Interviewer: The site on elongation factor Ts from Azobacteroides pseudotrichonymphae genomovar. CFP2 mixes nonpolar methionines and alanines with charged side chains. A binder has to cover the greasy surface while paying for any water it strips from the charges.

The target sequence is: MAVTKLDVQYLRKMTGAGVMDCRNALREAEGNYDKAVEVIRKKGKVIASKRESREASEGCVLASSKQGFASIVAVKCETDFVAKGEDFVDMVRKILSVTLENKPRTIEDLNDLFIDGRRICEWITERSGISGEKMELGIYEYLEAPYTVAYVHPGNKLAVIVGFNQVIVKTQVARDVAMQIAAMNPISVDKNSIPAKIVEREEKIAREKAIEQGKPEAILDRIVNGALNKYYKEYTLLLQNFVKDPKITIDDYLKGQSRDLTVIEFRRINLNME

The starting minibinder, 64 residues long, is: MTEPERLAAQIQARETLDAWEALAIDLMIAIQRENLRSGLGPGDYTPEQQRLIALVREAFRRLQ

Folding the sequences together gives this model.
């Protein structure tokens, strides 16, 4: 039976499989698309099991928020071509929806949840075999708060979720905070939440720099404290200058909306190296 | 203008604003990456970096 170029292109779009695999599957299935998909999926399970030692350095990250719960999900793969494919992004979107409905507590629990009668881990294995790339559920983060927001940066490589201590009427305010986190990469909500190891590291760096500059020992503590205050200003969310209006901090922006409004917690995932 | 045409124009205007915001975010991320490479301390930007930050601000201002 003759297999046309259009038949192969359609099956590739449906499955993400390589040209030769699609052509061979259509020939085996005698032009029946449903049977050809089955042939590809069967072969894909065998290929996927052999790929476990390969690296999955690309991926798609998505995030969403519903009724005070927000989550981030990333599925990893080998190439950006696969990661941007409509079928791959749709898979991540469906997994994300499962997190919103079930609120799993761990990535292991998420892998064991079902979509259309398959465990999510099994679905990923099937997709891995079809695409010819190693795939894995690489990231699951979540938070709960009285109000939550999610932001996904174009290209699906960077996502942010934020929890606020009270409901926000003007939803753009929550979006602005999520975009601030995406842009400025704060390490914590406030200076009191900064890990002690990081504070100690920054103190050491500032002290060593001041000694190299020949500063008198009597003023080293003052210089170090000044350097720490600059660090807090740059890397704690509430102290950061608002990117959209640098005359005010994020804390000022929130308090301008409601006296007690603040951020409880956030998560930021960037699949690209910074 | 019909209601569907008005809605389509509003959707396009919002998509344009989102695209500019995304570009501004990408620029800020690039500036932060370059700042780390330059070895300056937190919040200490070169004059070139300061000029690029001003462009980010201008982009946001024009979209309001």
């Amino acid at each position: 039976m003759a297999v046309t170029k259009l038949d192969v292109q359609y099956l590739r779009k449906m499955t993400g499989a390589g040209v030769m695999d699609c052509r061979n599957a259509l020939r085996e299935a005698e032009g029946n698309y449903d049977k050809a998909v089955e042939v590809i999926r069967k072969k894909g399970k065998v290929i996927a099991s052999k790929r476990e030692s390969r690296e999955a350095s690309e991926g798609c990250v998505l995030a969403s928020s519903k009724q005070g719960f927000a989550s981030i999900v990333a599925v990893k793969c080998e190439t950006d071509f696969v990661a941007k494919g409509e079928d791959f992004v749709d898979m991540v979107r469906k997994i994300l929806s499962v997190t919103l409905e079930n609120k799993p507590r761990t990535i292991e629990d998420l892998n064991d949840l079902f979509i259309d009668g398959r465990r999510i881990c099994e679905w990923i294995t099937e997709r891995s075999g079809i695409s010819g790339e190693k795939m894995e559920l690489g990231i699951y983060e979540y938070l709960e708060a009285p109000y939550t927001v999610a932001y996904v940066h174009p290209g699906n490589k960077l996502a942010v979720i934020v929890g606020f201590n009270q409901v926000i009427v003007k939803t753009q305010v929550a979006r602005d905070v999520a975009m601030q986190i995406a842009a400025m990469n704060p390490i914590s909500v406030d200076k009191n939440s900064i890990p002690a190891k990081i504070v100690e590291r920054e103190e050491k760096i500032a002290r060593e720099k001041a000694i190299e500059q020949g500063k008198p020992e009597a003023i080293l503590d003052r210089i170090v404290n000044g350097a720490l205050n600059k660090y807090y200003k740059e890397y704690t969310l509430l102290l950061q200058n608002f990117v959209k209006d640098p005359k005010i901090t994020i804390d000022d922006y929130l308090k301008g909306q409601s006296r007690d409004l603040t951020v409880i917690e956030f998560r930021r995932i960037n699949l690209n190296m910074e | 203008m019909t209601e569907p045409e008005r809605l389509a124009a509003q959707i396009q205007a919002r998509e344009t604003l989102d695209a500019w915001e995304a570009l501004a975010i990408d620029l800020m991320i690039a500036i932060q990456r370059e700042n780390l490479r330059s070895g300056l301390g937190p919040g200490d930007y070169t004059p070139e970096q300061q000029r690029l930050i001003a462009l980010v601000r201008e982009a946001f201002r024009r979209l309001q």

How do they meet?

Designer: Every structure and binding outcome here is a computational prediction, with no assay behind it. The binder's second helix lays Ile25, Met28 and Ile29 on the target's Met179 to Met184 stretch, with polar contacts alongside. The following loop reaches target Glu234, and the third helix meets target Val243 and Lys244.

Interviewer: In that binder loop, is valine in place of Pro42, with lysine in place of Tyr45, a gain or a loss for binding?

Designer: A predicted loss. Valine keeps proline's contacts with target Tyr231, Glu234 and Tyr235, and lysine turns a hydrogen bond to Glu234 into a salt bridge. These contacts don't explain the decline, though the loop may miss proline's rigidity.

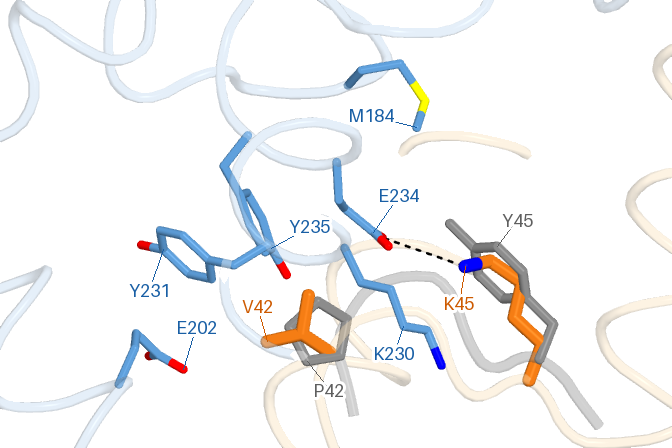
Valine in place of Pro42 and lysine in place of Tyr45 near target Tyr231, Glu234 and Tyr235, with old side chains gray, new ones orange and target residues blue. Only one of the repeated predictions is pictured each time, with dashes for its possible hydrogen bonds; only those that persist from model to model count as bonds in the text.

Interviewer: Does proline in place of Ala22 push affinity up or down?

Designer: Neither direction, as modelled. Both residues rest against target Pro154. Proline often strains a helix, and binder Asp18 loses its salt bridge to target Arg175, but a repulsion between that arginine and binder Arg14 also disappears, perhaps compensating.

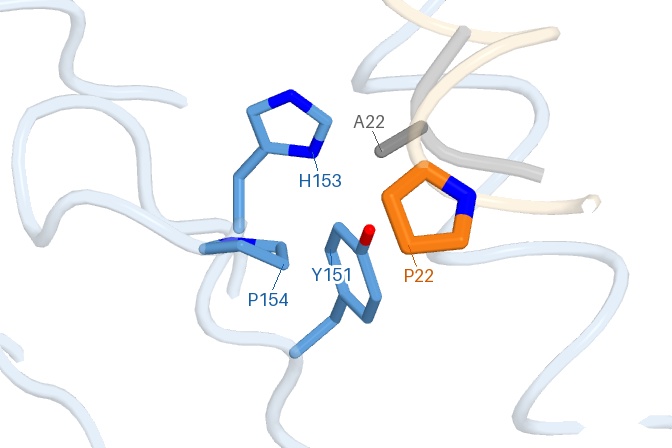
Proline in place of Ala22, beside target Tyr151, His153 and Pro154.

Interviewer: Is the variant with lysine in place of Leu36 and isoleucine in place of Val56 the better binder?

Designer: Yes, predicted better, so it becomes the template, the design that later variants build on and are compared with. Position 36, on the second helix, shifts from grazing target Tyr235 to grazing Glu274, whose charge may suit lysine. Position 56 stays at the edge of target Val243. Binder Glu21 also gains a hydrogen bond to target Gln172. Neither mutation can take sole credit.

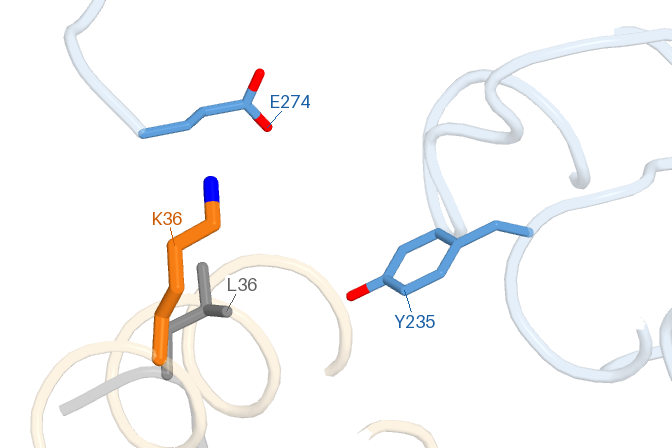
Lysine in place of Leu36, with target Tyr235 and Glu274.

Interviewer: Would histidine in place of Asp26, plus tryptophan in place of Phe60, be a step backward?

Designer: No, the prediction is more like standing still. Histidine preserves the hydrogen bond to target His153, and tryptophan, on the third helix, covers target Val243 as well as Lys244. Binder Ile25, however, loses its packing against target Tyr151 and Ala182, which may cancel any benefit.

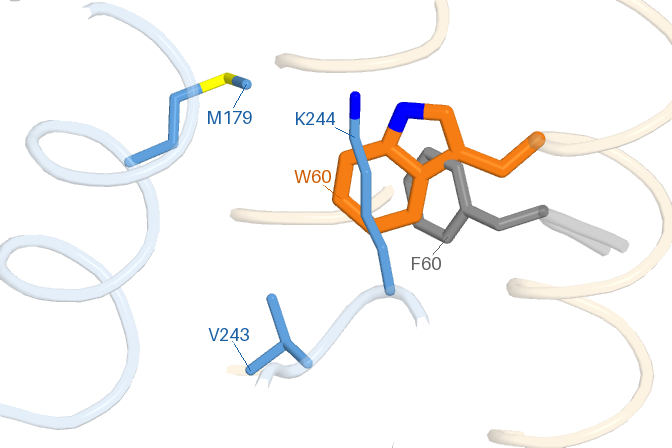
Tryptophan in place of Phe60, with target Met179, Val243 and Lys244.

Interviewer: Is serine in place of Asp44 a gain or a loss?

Designer: A wash, by the prediction. The loop gives up its salt bridge to target Lys230, which serine hardly reaches. That pairing seems to be worth little, as is common where water competes for both charges.

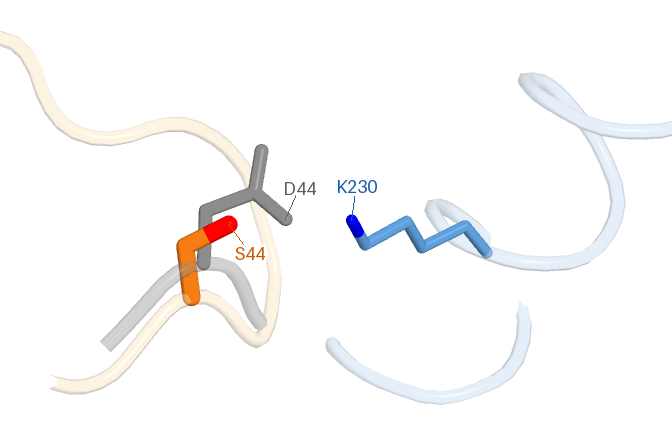
Serine in place of Asp44, near target Lys230.

Interviewer: Which way does tryptophan in place of Arg33 move affinity?

Designer: Down, in the model. On the second helix, arginine only brushes target Met273, whereas tryptophan lies against target Glu274. Trading a positive charge for a bulky ring beside an acid may be unfavorable. Binder Glu21 also loses its hydrogen bond to target Gln172.

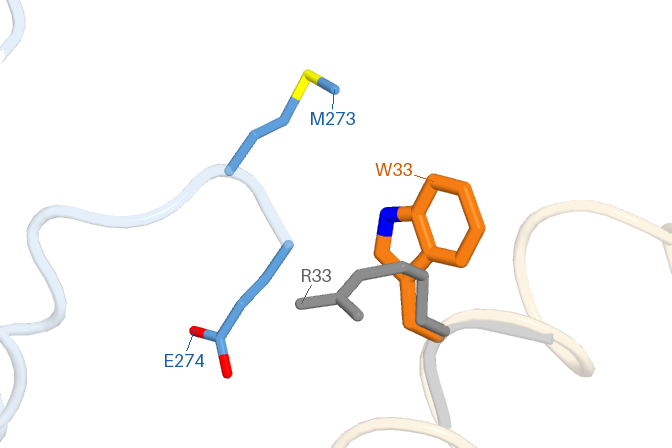
Tryptophan in place of Arg33, with target Met273 and Glu274.

Interviewer: Do leucine in place of Asp26 and leucine in place of Gln32 make a better binder?

Designer: No, predicted far worse. The second helix loses hydrogen bonds from position 26 to target His153 and from position 32 to target Glu234, since leucine's side chain can form neither. Leu32 does settle against target Met184, apparently without making up the difference. This pair alone cannot show which mutation costs more.

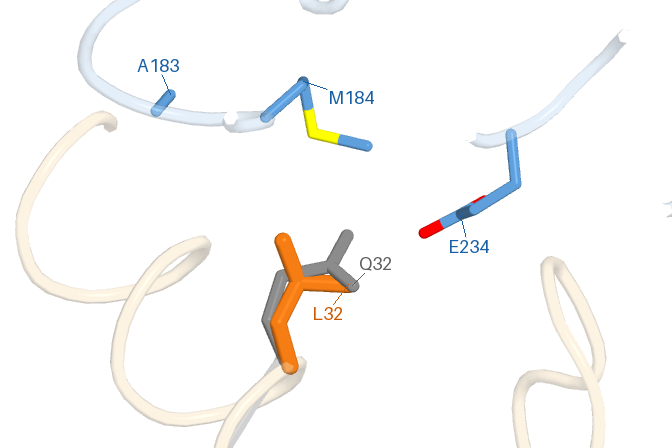
Leucine in place of Gln32 near target Ala183, Met184 and Glu234, with the old binder laid onto the new pose.

Interviewer: Would phenylalanine in place of Asp26, with glutamate in place of Arg33, set the binder back?

Designer: Yes, predicted binding worsens sharply. Phenylalanine merely skims target His153, where aspartate makes a hydrogen bond. Position 33 exchanges a faint contact with target Met273 for one with Asn270, and its reversed charge may sit poorly near the target's acidic end. Either mutation could contribute.

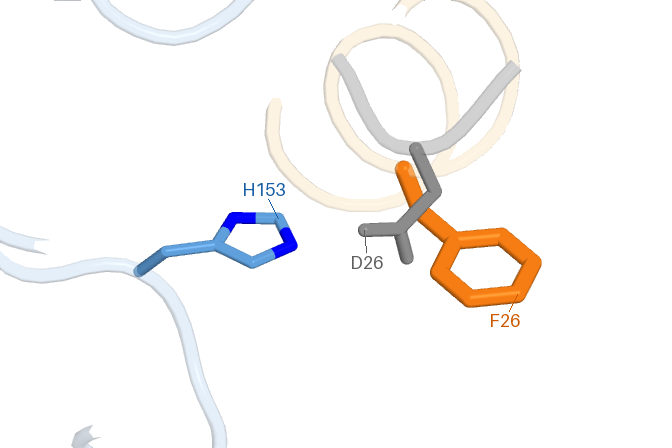
Phenylalanine in place of Asp26, beside target His153.

Interviewer: Take methionine in place of Arg33 and phenylalanine in place of Asp44. Gain or loss?

Designer: A large computed loss. Met33 finds no lasting partner, and Phe44 leans on target Lys230 without balancing its charge. Binder Arg14 and Glu21 both lose hydrogen bonds to target Gln172. Since serine is tolerated at 44, the missing salt bridge alone is an unlikely explanation.

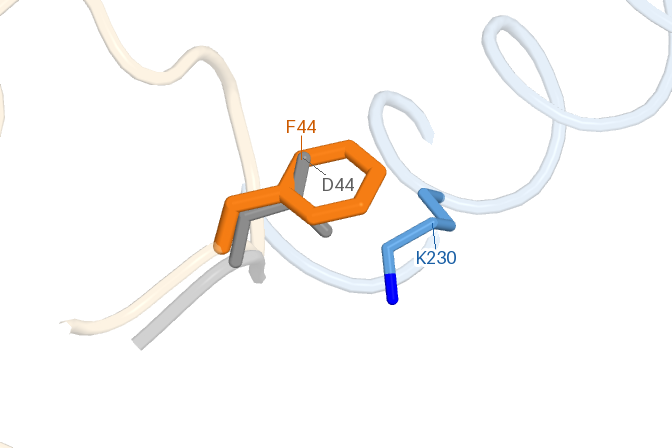
Phenylalanine in place of Asp44, near target Lys230.

Interviewer: Does affinity go up or down with tyrosine in place of Glu21 and arginine in place of Ile29?

Designer: Far down, as predicted. Glu21 forms salt bridges with target Arg175 and Lys244, and tyrosine forfeits both, though it hydrogen-bonds to target Asp176. Arg29 pairs with target Glu274, but brings its charge against the target's nonpolar Leu158 and Ala183 and close to Arg268. Both mutations plausibly spoil the second helix's charge match.

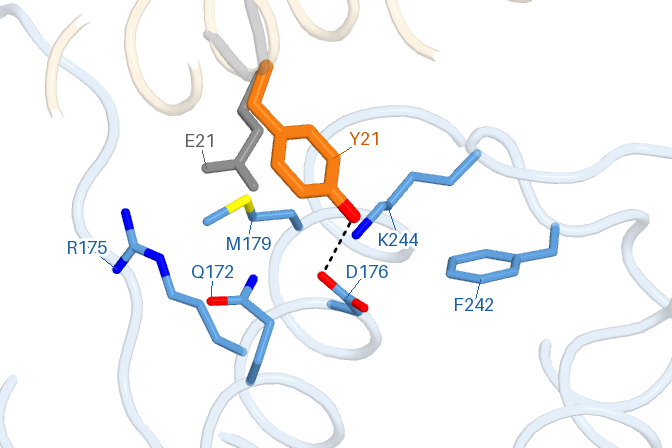
Tyrosine in place of Glu21, among target Arg175, Asp176, Met179 and Lys244.

Interviewer: Is the variant with only leucine in place of Gln32 the better binder?

Designer: No, predicted comparable. A hydrogen bond to target Glu234 gives way to nonpolar contact with target Met184, seemingly an even trade. That points to the replacement of Asp26 as the main trouble in the double leucine variant.

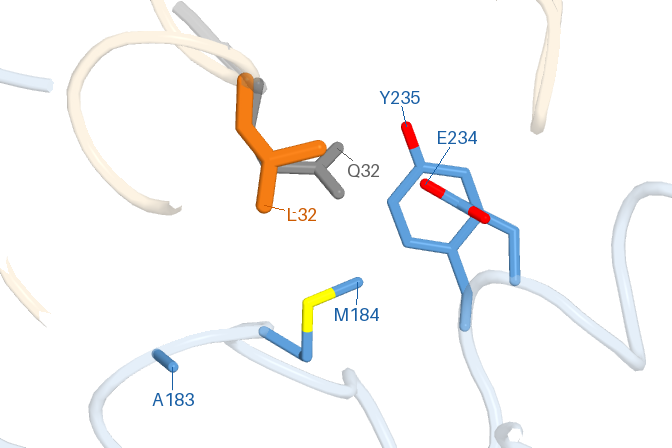
Leucine in place of Gln32, with target Ala183, Met184, Glu234 and Tyr235.

Interviewer: Would serine in place of Asp26, with alanine in place of Gly39, be a step backward?

Designer: Yes, modelled binding worsens. Serine still hydrogen-bonds to target His153, so that bond alone is no guarantee. Alanine adds a glancing contact with target Lys209 but may restrict a loop where glycine bends freely. The bond from binder Glu21 to target Gln172 also goes.

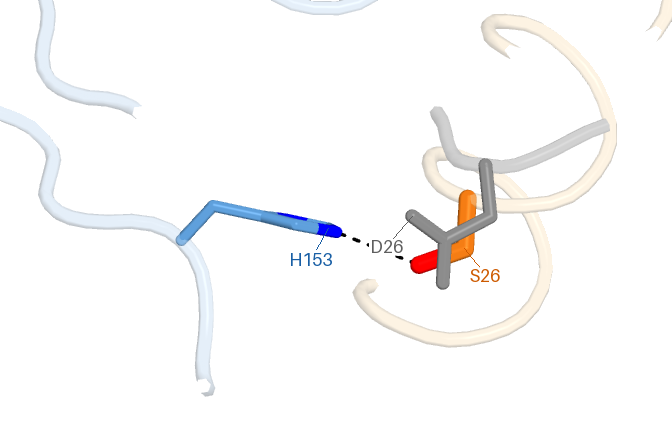
Serine in place of Asp26, beside target His153.

Interviewer: Is glycine in place of Leu17, with tryptophan in place of Ile29, a gain or a loss?

Designer: A heavy predicted loss. In the template, Leu17 lightly touches target Lys244, and Ile29 sits loosely among target Leu158, Ala182 and Ala183. The variant cannot be placed reliably on the target, so its contacts are unknown. Glycine may loosen the helix, and tryptophan may be too large to fit.

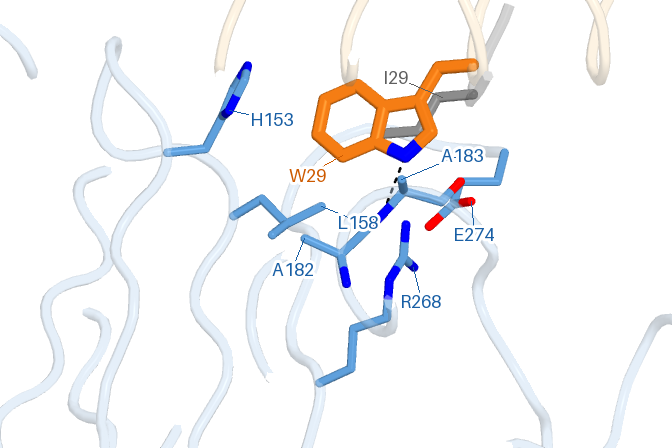
Tryptophan in place of Ile29, with target Leu158, Ala182, Ala183 and Arg268.

Interviewer: Do isoleucine in place of Leu17 and serine in place of Phe60 push affinity up or down?

Designer: Down, by the computation. Position 17 slips away from target Lys244. Serine at 60 still meets that lysine but offers much less nonpolar surface than a ring, and binder Met28 loses its packing against target Ala183. Thinner packing is a possible cause.

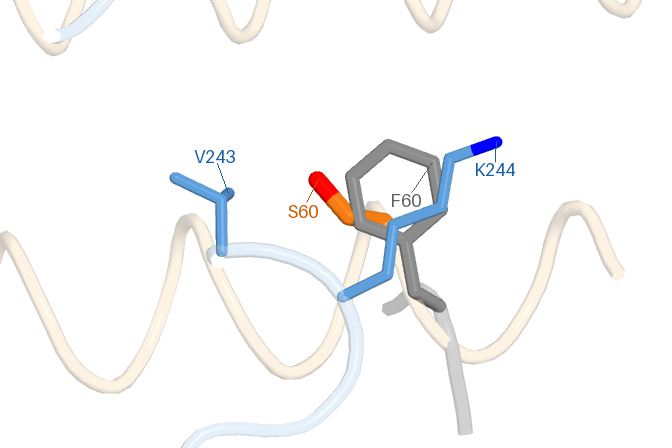
Serine in place of Phe60, with target Val243 and Lys244.

Interviewer: Is the binder better with arginine in place of Glu21 and arginine in place of Gly43?

Designer: No, predicted much worse. Arg21 keeps contact with target Met179, but loses the salt bridges and faces target Lys244 with a like charge. Binder Asp18 also parts from target Arg175. In the loop, Arg43 gains packing against target Met184 and Glu234, so the charge reversal looks the likelier cause.

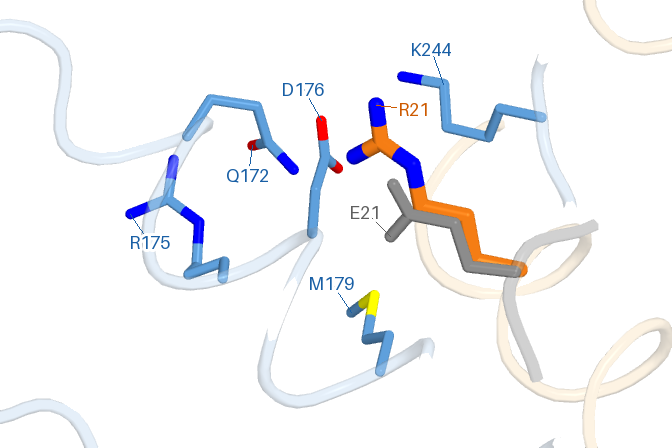
Arginine in place of Glu21, among target Gln172, Arg175, Met179 and Lys244.

Interviewer: Would methionine in place of Gly43, with glutamine in place of Phe60, be a step backward?

Designer: No, a predicted step forward, and both enter the template. Glycine scarcely reaches target Glu234, while methionine's long, flexible side chain lies across target Met184, Glu234 and Gln240. Gln60 has less contact with target Lys244, but binder Arg57 gains a hydrogen bond to the backbone of target Val243. The added loop packing may outweigh the lost bond from binder Tyr45 to target Glu234, though neither mutation is tested alone.

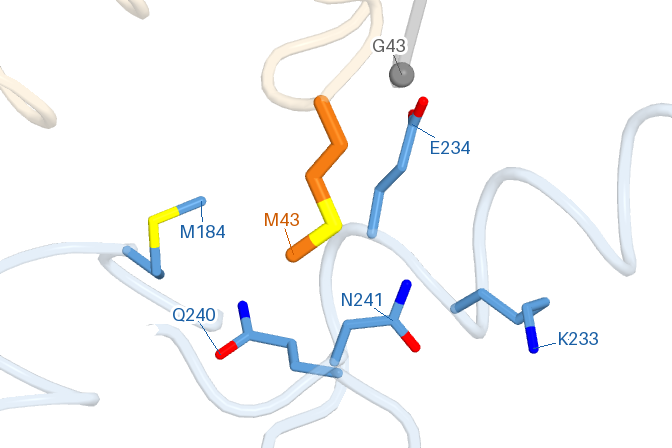
Methionine in place of Gly43, with target Met184, Glu234 and Gln240.

Interviewer: Is alanine in place of Arg14 a gain or a loss?

Designer: A predicted gain, and it joins the template. Arg14, in the loop before the second helix, hydrogen-bonds to target Gln172 but holds a positive charge near target Arg175. Alanine stays clear of the target, so relief from repulsion probably outweighs the lost bond. Binder Trp20 also comes to rest on target Lys244.

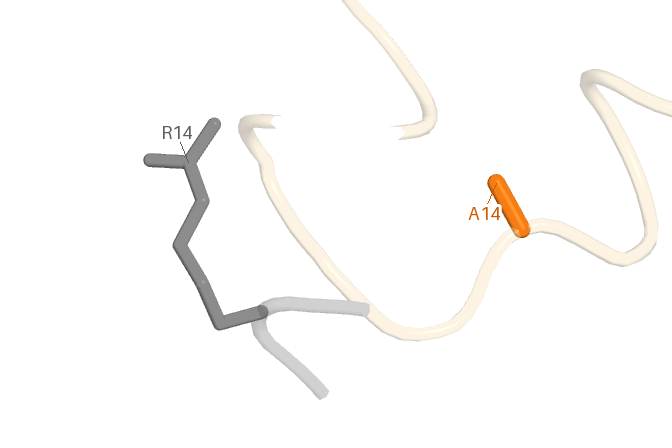
Alanine in place of Arg14, with the old binder laid onto the new pose and no target residue close enough to draw.

Interviewer: Do methionine in place of Ile56 and phenylalanine in place of Gln60 send affinity up or down?

Designer: Up, in the prediction, and both are kept. Met56 just reaches target Val243, where isoleucine now has no stable contact. The restored phenylalanine lies against target Lys244, whose hydrocarbon stem can suit a ring, and binder Trp20 adds contact with target Met179. Fuller nonpolar packing may explain the gain, but the two contributions cannot be separated.

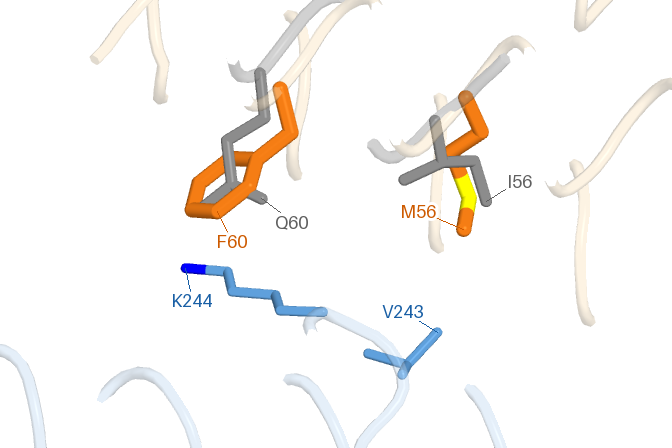
Phenylalanine in place of Gln60 and methionine in place of Ile56 near target Val243 and Lys244, with the old binder laid onto the new pose.

Interviewer: Which design is best overall?

Designer: This last one, predicted to bind far better than the start, with a confidently modelled interface. It carries Ala14, Lys36, Met43 and Met56, with Phe60 back as it began.

Its sequence is: MTEPERLAAQIQAAETLDAWEALAIDLMIAIQRENKRSGLGPMDYTPEQQRLIALMREAFRRLQ

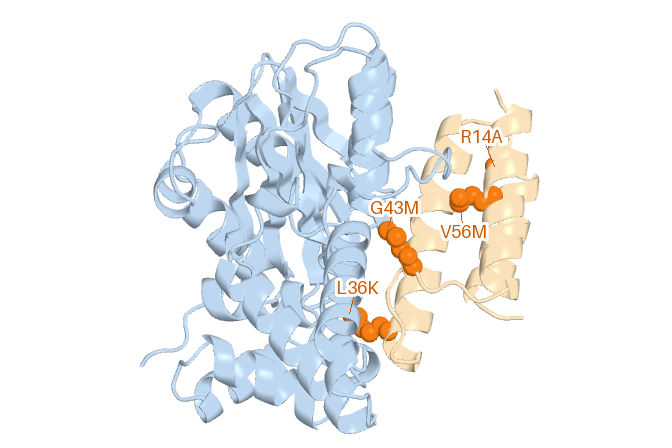
The whole final complex, with the target pale blue, the binder pale orange and side chains that differ from the start as orange spheres.

Interviewer: What does this target want from a binder?

Designer: The predictions favor a helix with a nonpolar center and well-placed acids. Binder Ile25 and Met28, never varied here, cover the patch around target Ala183. Binder Asp18 and Glu21 pair with target Arg175, and binder Asp26 hydrogen-bonds to target His153. Around that core, they favor methionine at 43 against target Met184, lysine at 36 by target Glu274, and aromatic rings at 20 and 60 along target Lys244. Position 32 tolerates leucine, and 44 tolerates serine.

They disfavor positive charge at binder positions 14 and 21, nonpolar residues at 26, arginine or tryptophan at 29, and the replacements tried for Arg33. Most of those warnings come from paired mutations, so the clearest are against arginine at 14 and tryptophan at 33.